# Design review of a minibinder for a pectinesterase inhibitor domain-containing protein

Target, a pectinesterase inhibitor domain-containing protein from lamiids: MVDAVTKKTVEIMDSIKELEKTNPEWIVPLSECSMFYYAVLKAAVPEAIAGLKKGVPKFAEMGMEDAAVEAETCEYSLKENGLNSPLSEKNTEIMDLSAVAKSIIRMLL

Starting binder: MSKREKMRENRRKLAKVAAKELKKGNTDAKDVYNTLLKYFKKDMPDIDDPDDVYRILRFIGALAEFAEKVKKELEKKQ

Predicted structure:
């Protein structure tokens, strides 16, 4: 569900802040991941909620697809910098959760 | 290249542009937004699906808002 994506995104952003403190050499890719997950929290999720409230489930589907894209993009930024990161499991969790939410929303189309 | 792969790559490019502006000390949301918009217009002219344009503009807005968040954090350290 969309609110489950929100909760996980907050948890992941907190995890990113902790990783920045203990791994300062990873600051560049972690900062990029913070941008991607901020976009989930402030853009993708609000769009999905608005789409459901207005009876336009297409926008909710787009919002959940974007959430998955942002998580996957964070993973690519980590890989670009050669990082084996604990965030990879969390990125996969968001991707999976967003895919489930998207599938539920598609039933309303 | 798939649409999803293009979306990922375009967002990485925009995030790198935003990061460069923040590194230079530019945390003004309007300046960051206009820089990202200019880059989008020059570098991604083949995005013509209205839904894709809407999604990328929404993402650009979120990055400009992130710059404002960074500005507030820097002000707290003063």
């Amino acid at each position: 569900m969309v609110d489950a994506v929100t909760k996980k995104t907050v948890e992941i952003m907190d995890s990113i802040k902790e990783l920045e403190k203990t791994n300062p050499e990873w600051i560049v890719p972690l900062s990029e991941c913070s941008m991607f997950y901020y976009a989930v929290l402030k853009a993708a999720v609000p769009e999905a909620i608005a789409g459901l409230k207005k009876g336009v489930p297409k926008f909710a589907e787009m919002g959940m697809e974007d959430a998955a894209v942002e998580a996957e993009t964070c993973e690519y930024s980590l890989k670009e910098n050669g990082l084996n990161s604990p965030l990879s499991e969390k990125n996969t969790e968001i991707m999976d959760l967003s895919a489930v939410a998207k599938s539920i929303i598609r039933m309303l189309l | 290249m798939s649409k999803r792969e293009k979306m990922r790559e375009n967002r990485r490019k925009l995030a790198k542009v935003a990061a460069k502006e923040l590194k230079k000390g530019n945390t003004d949301a309007k300046d960051v937004y206009n820089t990202l918009l200019k880059y989008f217009k020059k570098d991604m002219p083949d995005i013509d699906d209205p839904d894709d344009v809407y999604r990328i503009l929404r993402f650009i807005g979120a990055l400009a808002e992130f710059a404002e968040k960074v500005k507030k954090e820097l002000e707290k350290k003063q």

All structures and outcomes here were computed, so better and worse refer to predicted binding, not measured affinity.

1. The first variant changed the binder's Arg4 to Trp, Ala15 to Ser and Arg55 to Gln. The predicted outcome was a loss of affinity. Arg4 had formed a salt bridge with target Glu72, and Arg55 with target Glu65 and Asp66. The binder shifted, placing Trp4 against target Glu61 and Met62, while Gln55 hydrogen-bonded to target Glu47 and Ser15 to target Glu70. Removing two positive charges together may have loosened its hold on this acidic surface. The starting design remained the parent.

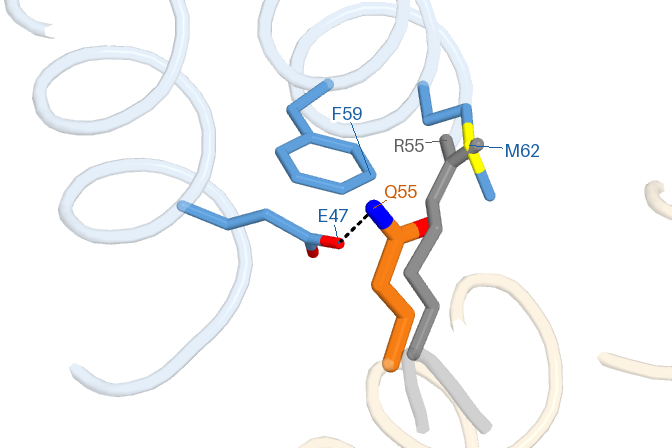
Arg55 to Gln near target Glu47, Phe59 and Met62, with the old binder overlaid on the new pose, the old side chain gray, the new one orange and target residues blue. Throughout, dashed lines are the polar contacts of just the one model drawn; the text counts only contacts that most of the models share.

2. Changing Arg55 to Glu, Phe59 to Tyr and Ala62 to Arg sharply reduced predicted binding. No reliable pose emerged, so any explanation rested on the parent. There, Glu55 would have faced the acidic target residues Glu65 and Asp66, and Arg62 could have crowded a spot where alanine sat against target Ala39.

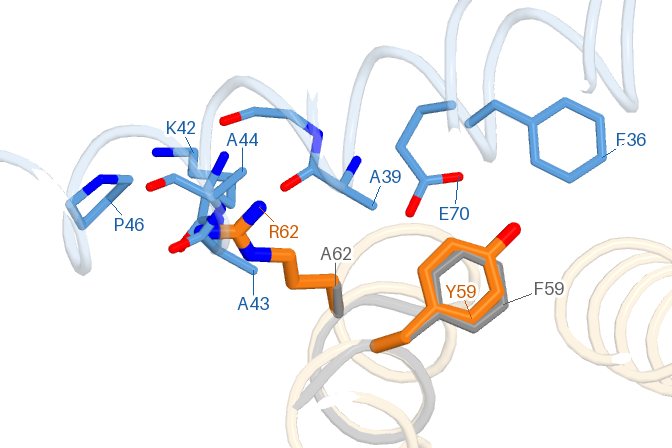
Ala62 to Arg and Phe59 to Tyr, overlaid on the parent's pose near target Phe36, Ala39, Lys42 and Glu70.

3. For the variant with Ala18 to Lys and Phe59 to His, predicted affinity declined steeply. Its placement on the target was uncertain. In the parent, Ala18 touched target Met35, and the binder's Phe59 lay against target Phe36, Ala39 and Glu70. Both replacements brought polar groups to largely nonpolar contacts, a plausible cost.

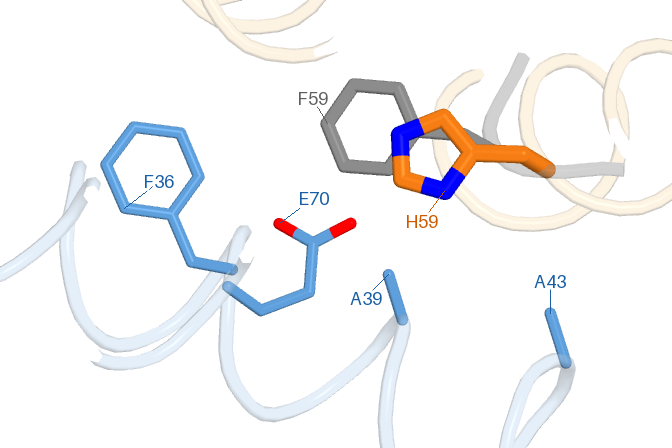
Phe59 to His beside target Phe36, Ala39, Ala43 and Glu70.

4. Introducing Arg4 to Lys, Asp51 to Tyr, Arg55 to Val and Glu65 to Ala was expected to make binding much weaker. The model found no dependable arrangement. Tyrosine and valine could not reproduce the salt bridges from Asp51 to target Lys58 and from Arg55 to target Glu65 and Asp66, but the loss could not be assigned to any one change.

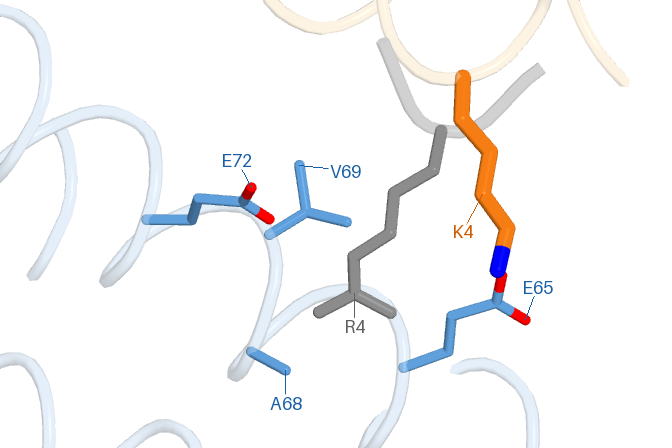
Arg4 to Lys near target Glu65, Val69 and Glu72.

5. With Lys16 to Arg, predicted affinity was similar to the parent's. Arginine made the same salt bridges as lysine, to target Glu32 and Glu80, which suggested that either positive side chain suited this position. The parent kept its lysine.

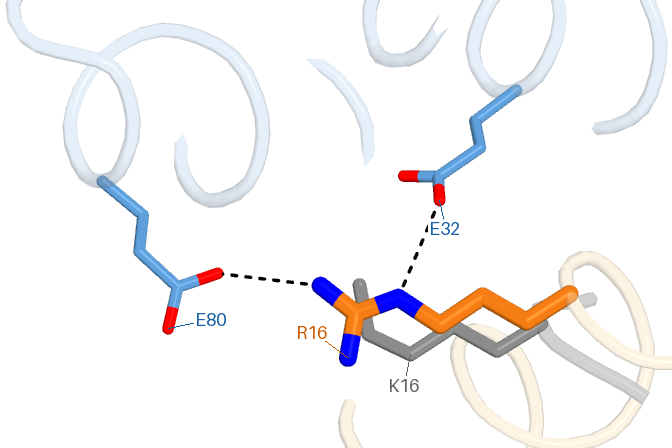
Lys16 to Arg with target Glu32 and Glu80.

6. The pairing of Phe59 to Tyr and Leu63 to Met badly hurt predicted binding. Met63 touched target Met35 as leucine had, whereas Tyr59 kept target Ala39 and Glu70 but lost target Phe36. The binder's Met7 and Arg11 also left target Val69, and Lys16 lost its bridge to target Glu32. The added hydroxyl may have fitted poorly, although the methionine could have contributed.

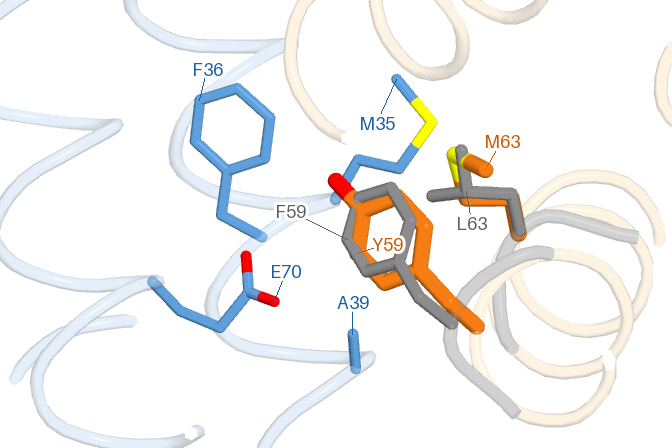
Phe59 to Tyr and Leu63 to Met near target Met35, Phe36, Ala39 and Glu70.

7. Next came Arg12 to Leu. The predicted outcome was a gain of affinity. Arginine had touched target Thr73 and formed a salt bridge with target Glu80, while leucine settled against target Phe36. Covering that aromatic ring with a nonpolar side chain was apparently worth more than the charge pair. This variant became the parent.

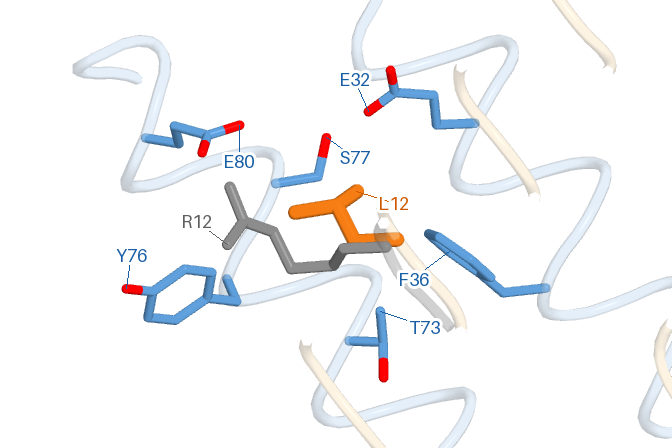
Arg12 to Leu among target Phe36, Thr73, Tyr76 and Glu80.

8. Together, Arg11 to Gln, Tyr54 to Trp, Phe59 to Gln and Ala62 to Thr greatly reduced predicted binding. The complex could not be modelled with confidence. Arg11 had bridged target Asp66 and Glu70, and the binder's Phe59 had rested on target Phe36. Glutamine offered neither the charge nor the ring, which were likely losses, though the other changes may also have mattered.

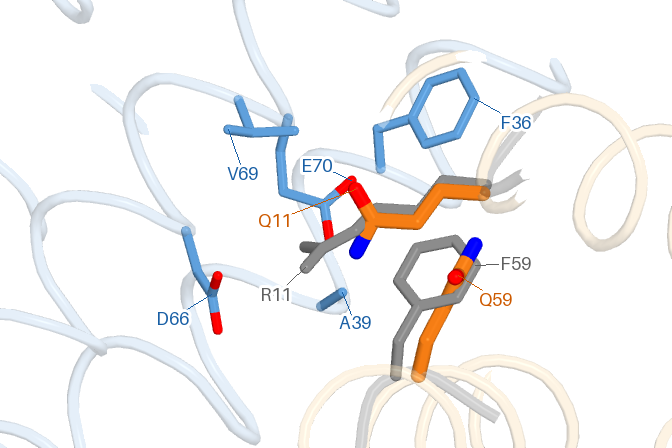
Arg11 to Gln and Phe59 to Gln near target Phe36, Asp66, Val69 and Glu70.

9. For Arg11 to Asn with Ala15 to Ile, computed affinity fell a long way. Asn11 hydrogen-bonded to target Glu70 but gave up arginine's salt bridges and its contact with target Val69. Ile15 reached beyond target Phe36 to Glu32 and Met35, while the binder's Ala18 lost Met35. The wider contact did not compensate, and the extra bulk may itself have pushed the helix away.

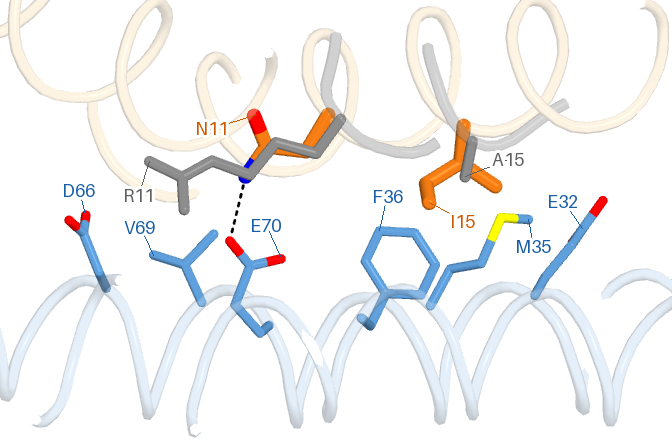
Arg11 to Asn and Ala15 to Ile near target Glu32, Met35, Phe36, Asp66 and Glu70.

10. Changing Ile47 to Val was expected to make binding no different. Neither side chain made lasting contact with the target from this binder loop, consistent with the neutral result. The change was not carried forward.

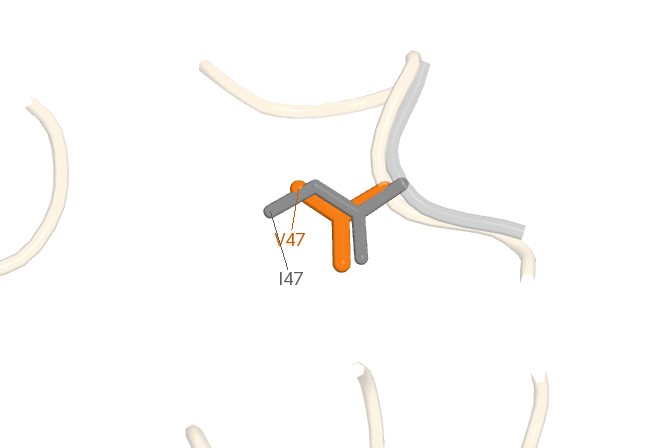
Ile47 to Val, with no target residue close enough to be drawn.

11. With Leu22 to Phe and Ala62 to Pro, predicted affinity was lower than the parent's. Phe22 made fuller contact with target Met35, and Pro62 added target Tyr38 and Lys42 to alanine's contact with Ala39. However, the binder's Ala18 left target Met35, Tyr54 stopped resting on target Glu47, and Arg58 traded a backbone hydrogen bond at target Ala43 for a salt bridge with Asp66. Proline may have strained the binder's third helix.

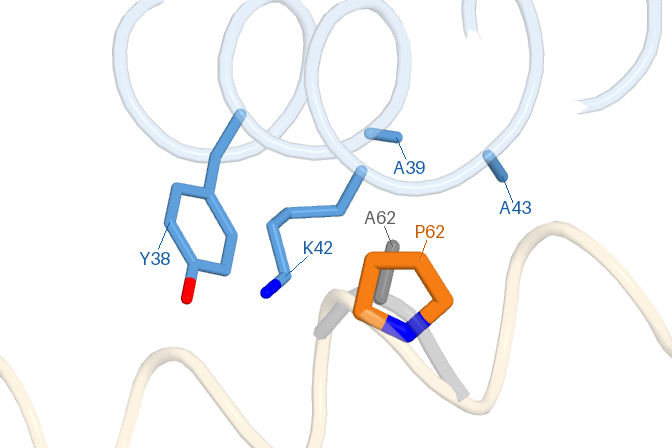
Ala62 to Pro beside target Tyr38, Ala39, Lys42 and Ala43.

12. The pairing of Ala18 to Val and Glu65 to Gly helped predicted binding. Val18 kept the contact with target Met35 using a larger nonpolar group. The binder's Glu65 had leaned on target Tyr38, and glycine instead hydrogen-bonded to it through the backbone. Arg58 again exchanged target Ala43 for Asp66. Better cover of the methionine or a closer approach to the tyrosine could have explained the gain, and both changes entered the parent.

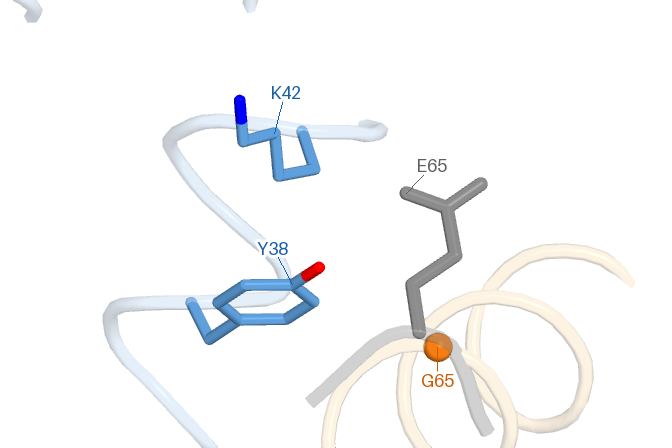
Glu65 to Gly beside target Tyr38 and Lys42.

13. Next came Arg8 to Asp, Arg11 to Ser and Leu12 to Tyr. The predicted outcome was a large loss of affinity. No trustworthy pose was obtained. Judging from the parent, Asp8 put a negative charge where arginine had paired with target Glu72, Ser11 could not bridge target Asp66 and Glu70, and Tyr12 may have overfilled leucine's place by target Phe36 and Tyr76.

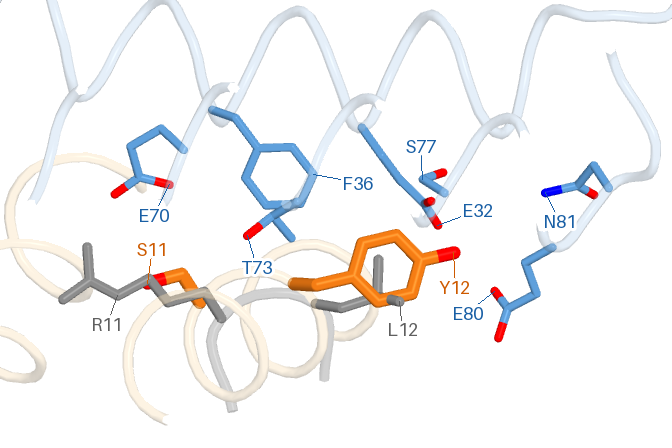
Leu12 to Tyr and Arg11 to Ser, overlaid on the parent's pose near target Phe36, Glu70, Thr73 and Glu80.

14. Together, Glu9 to Asp, Ala19 to Leu, Asp48 to Thr and Tyr54 to Arg boosted predicted binding. Ala19 had only grazed target Met35, whereas leucine reached target Val28, Ser31, Glu32 and Met35. Arg54 replaced tyrosine's hydrogen bond to target Glu47 with a salt bridge, keeping contact with target Phe59 but losing Met62. Asp9 merely brushed target Tyr76, and Thr48 made no lasting contact. Leu19 and Arg54 seemed the likeliest contributors, though neither was tested alone. All four changes were carried forward.

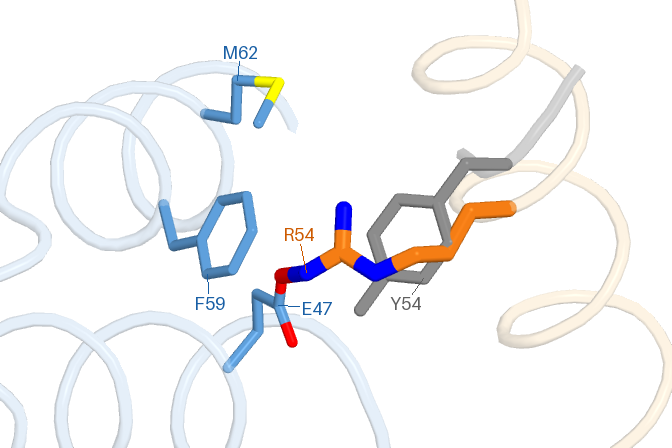
Tyr54 to Arg beside target Glu47, Phe59 and Met62.

15. For Lys16 to Arg with Arg55 to Asn, predicted affinity held steady. Arg16 again preserved the bridges to target Glu32 and Glu80. Asn55 replaced the bridges to target Glu65 and Asp66 with a hydrogen bond to Asp66, so the charge at position 55 appeared dispensable in this parent, despite the earlier losses involving it. Neither change was kept.

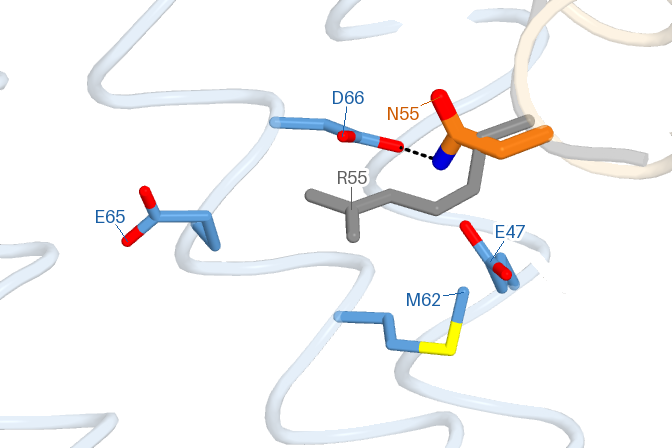
Arg55 to Asn near target Glu47, Met62, Glu65 and Asp66.

16. Introducing Arg11 to Ile and Ala15 to Phe was expected to make binding far weaker. The binder's position became unreliable. Isoleucine offered no charge to target Asp66 and Glu70, and phenylalanine may have been too large for the space that alanine occupied against target Met35 and Phe36.

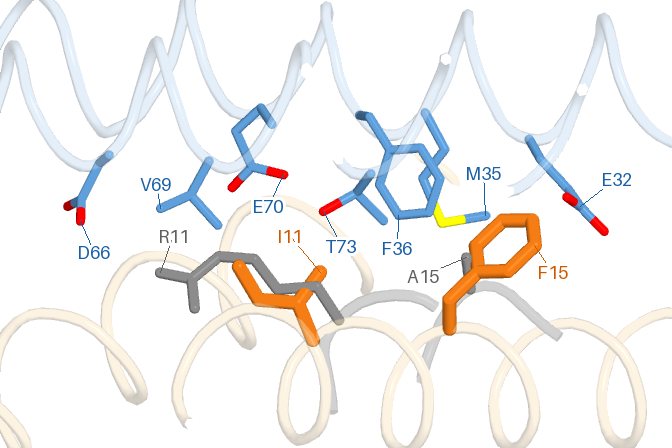
Arg11 to Ile and Ala15 to Phe near target Met35, Phe36, Asp66 and Glu70.

17. With Arg8 to Gln and Lys16 to Tyr, computed affinity was lower than the parent's. Gln8 hydrogen-bonded to target Glu72 in place of the salt bridge and lost target Tyr76. Tyr16 only skimmed target Glu32, where lysine had bridged both Glu32 and Glu80. Neutral groups apparently served these acidic sites less well, and the parent stood.

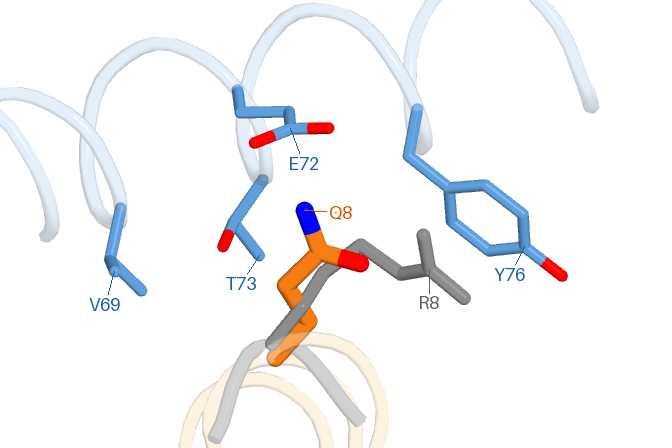
Arg8 to Gln near target Val69, Glu72, Thr73 and Tyr76.

18. The combination of Lys23 to Gln, Lys76 to Ala and Lys77 to Ala helped predicted binding. Position 23 only brushed target Val28 before and after, the other two made no lasting target contact, and the binder's Leu19 lost target Ser31 and Met35. The contacts did not explain the gain. This variant became the parent.

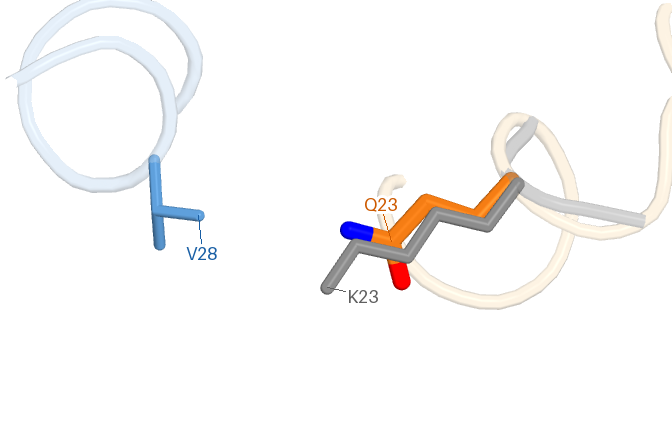
Lys23 to Gln near target Val28.

19. Next came Arg8 to Trp, Arg11 to Lys, Arg58 to His and Phe59 to His. The predicted outcome was a severe loss of affinity. Trp8 kept arginine's packing but only hydrogen-bonded to target Glu72. Lys11 bridged target Glu70 but not Asp66, and His58 lost the bridge to target Glu47. His59 traded packing against target Phe36 and Ala39 for a hydrogen bond to Glu70. The combined loss of charge pairs and nonpolar contact was the probable cause.

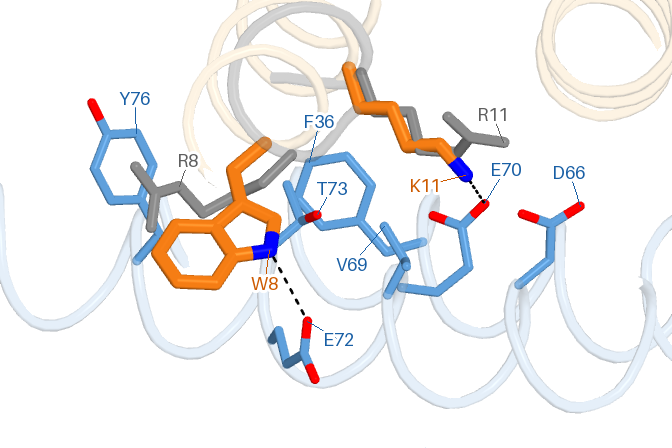
Arg8 to Trp and Arg11 to Lys near target Asp66, Glu70, Glu72 and Tyr76.

The best design was variant 18, which also carried the changes from variants 7, 12 and 14. Its predicted binding was far better than the starting binder's, and its interface was modelled with confidence.

Final binder: MSKREKMRDNRLKLAKVVLKELQKGNTDAKDVYNTLLKYFKKDMPDITDPDDVRRILRFIGALAGFAEKVKKELEAAQ

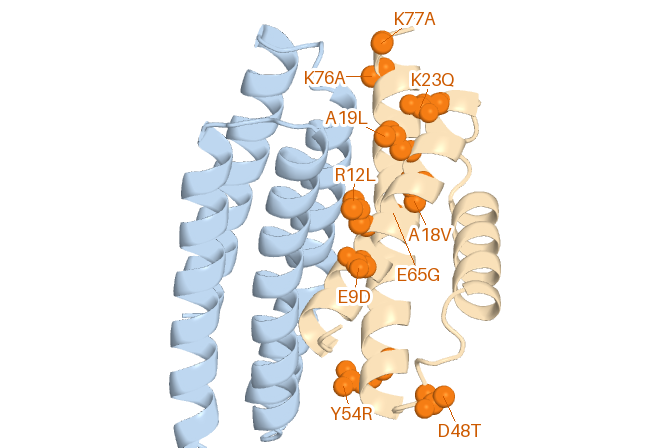
The final complex, with the target pale blue, the binder pale orange and side chains that differ from the start as orange spheres.

The predictions favored nonpolar side chains over the target's Met35, Phe36, Tyr38 and Ala39. The binder supplied Leu12, Val18, Phe59, Leu63 and Phe66 there, with Leu19 reaching target Val28 and small alanines at positions 15 and 62. Leu12 was the only improvement isolated by a single change.

Around that patch, the predictions favored positive binder residues facing target acids: Arg4 and Arg8 at Glu72, Arg11 at Asp66 and Glu70, lysine or arginine at position 16 by Glu32 and Glu80, and Arg54 and Arg58 at Glu47. Arg55 bridged target Glu65 and Asp66, although asparagine was tolerated in one variant.

The changes to avoid most were replacements of the binder's Arg11 or Phe59. Every variant containing one was predicted to bind far worse, even with lysine or tyrosine, though each also carried other changes. With the same caveat, the predictions disfavored larger residues at binder positions 15 and 62, removing the positive charge at position 8, and placing acidic side chains opposite the target's acids.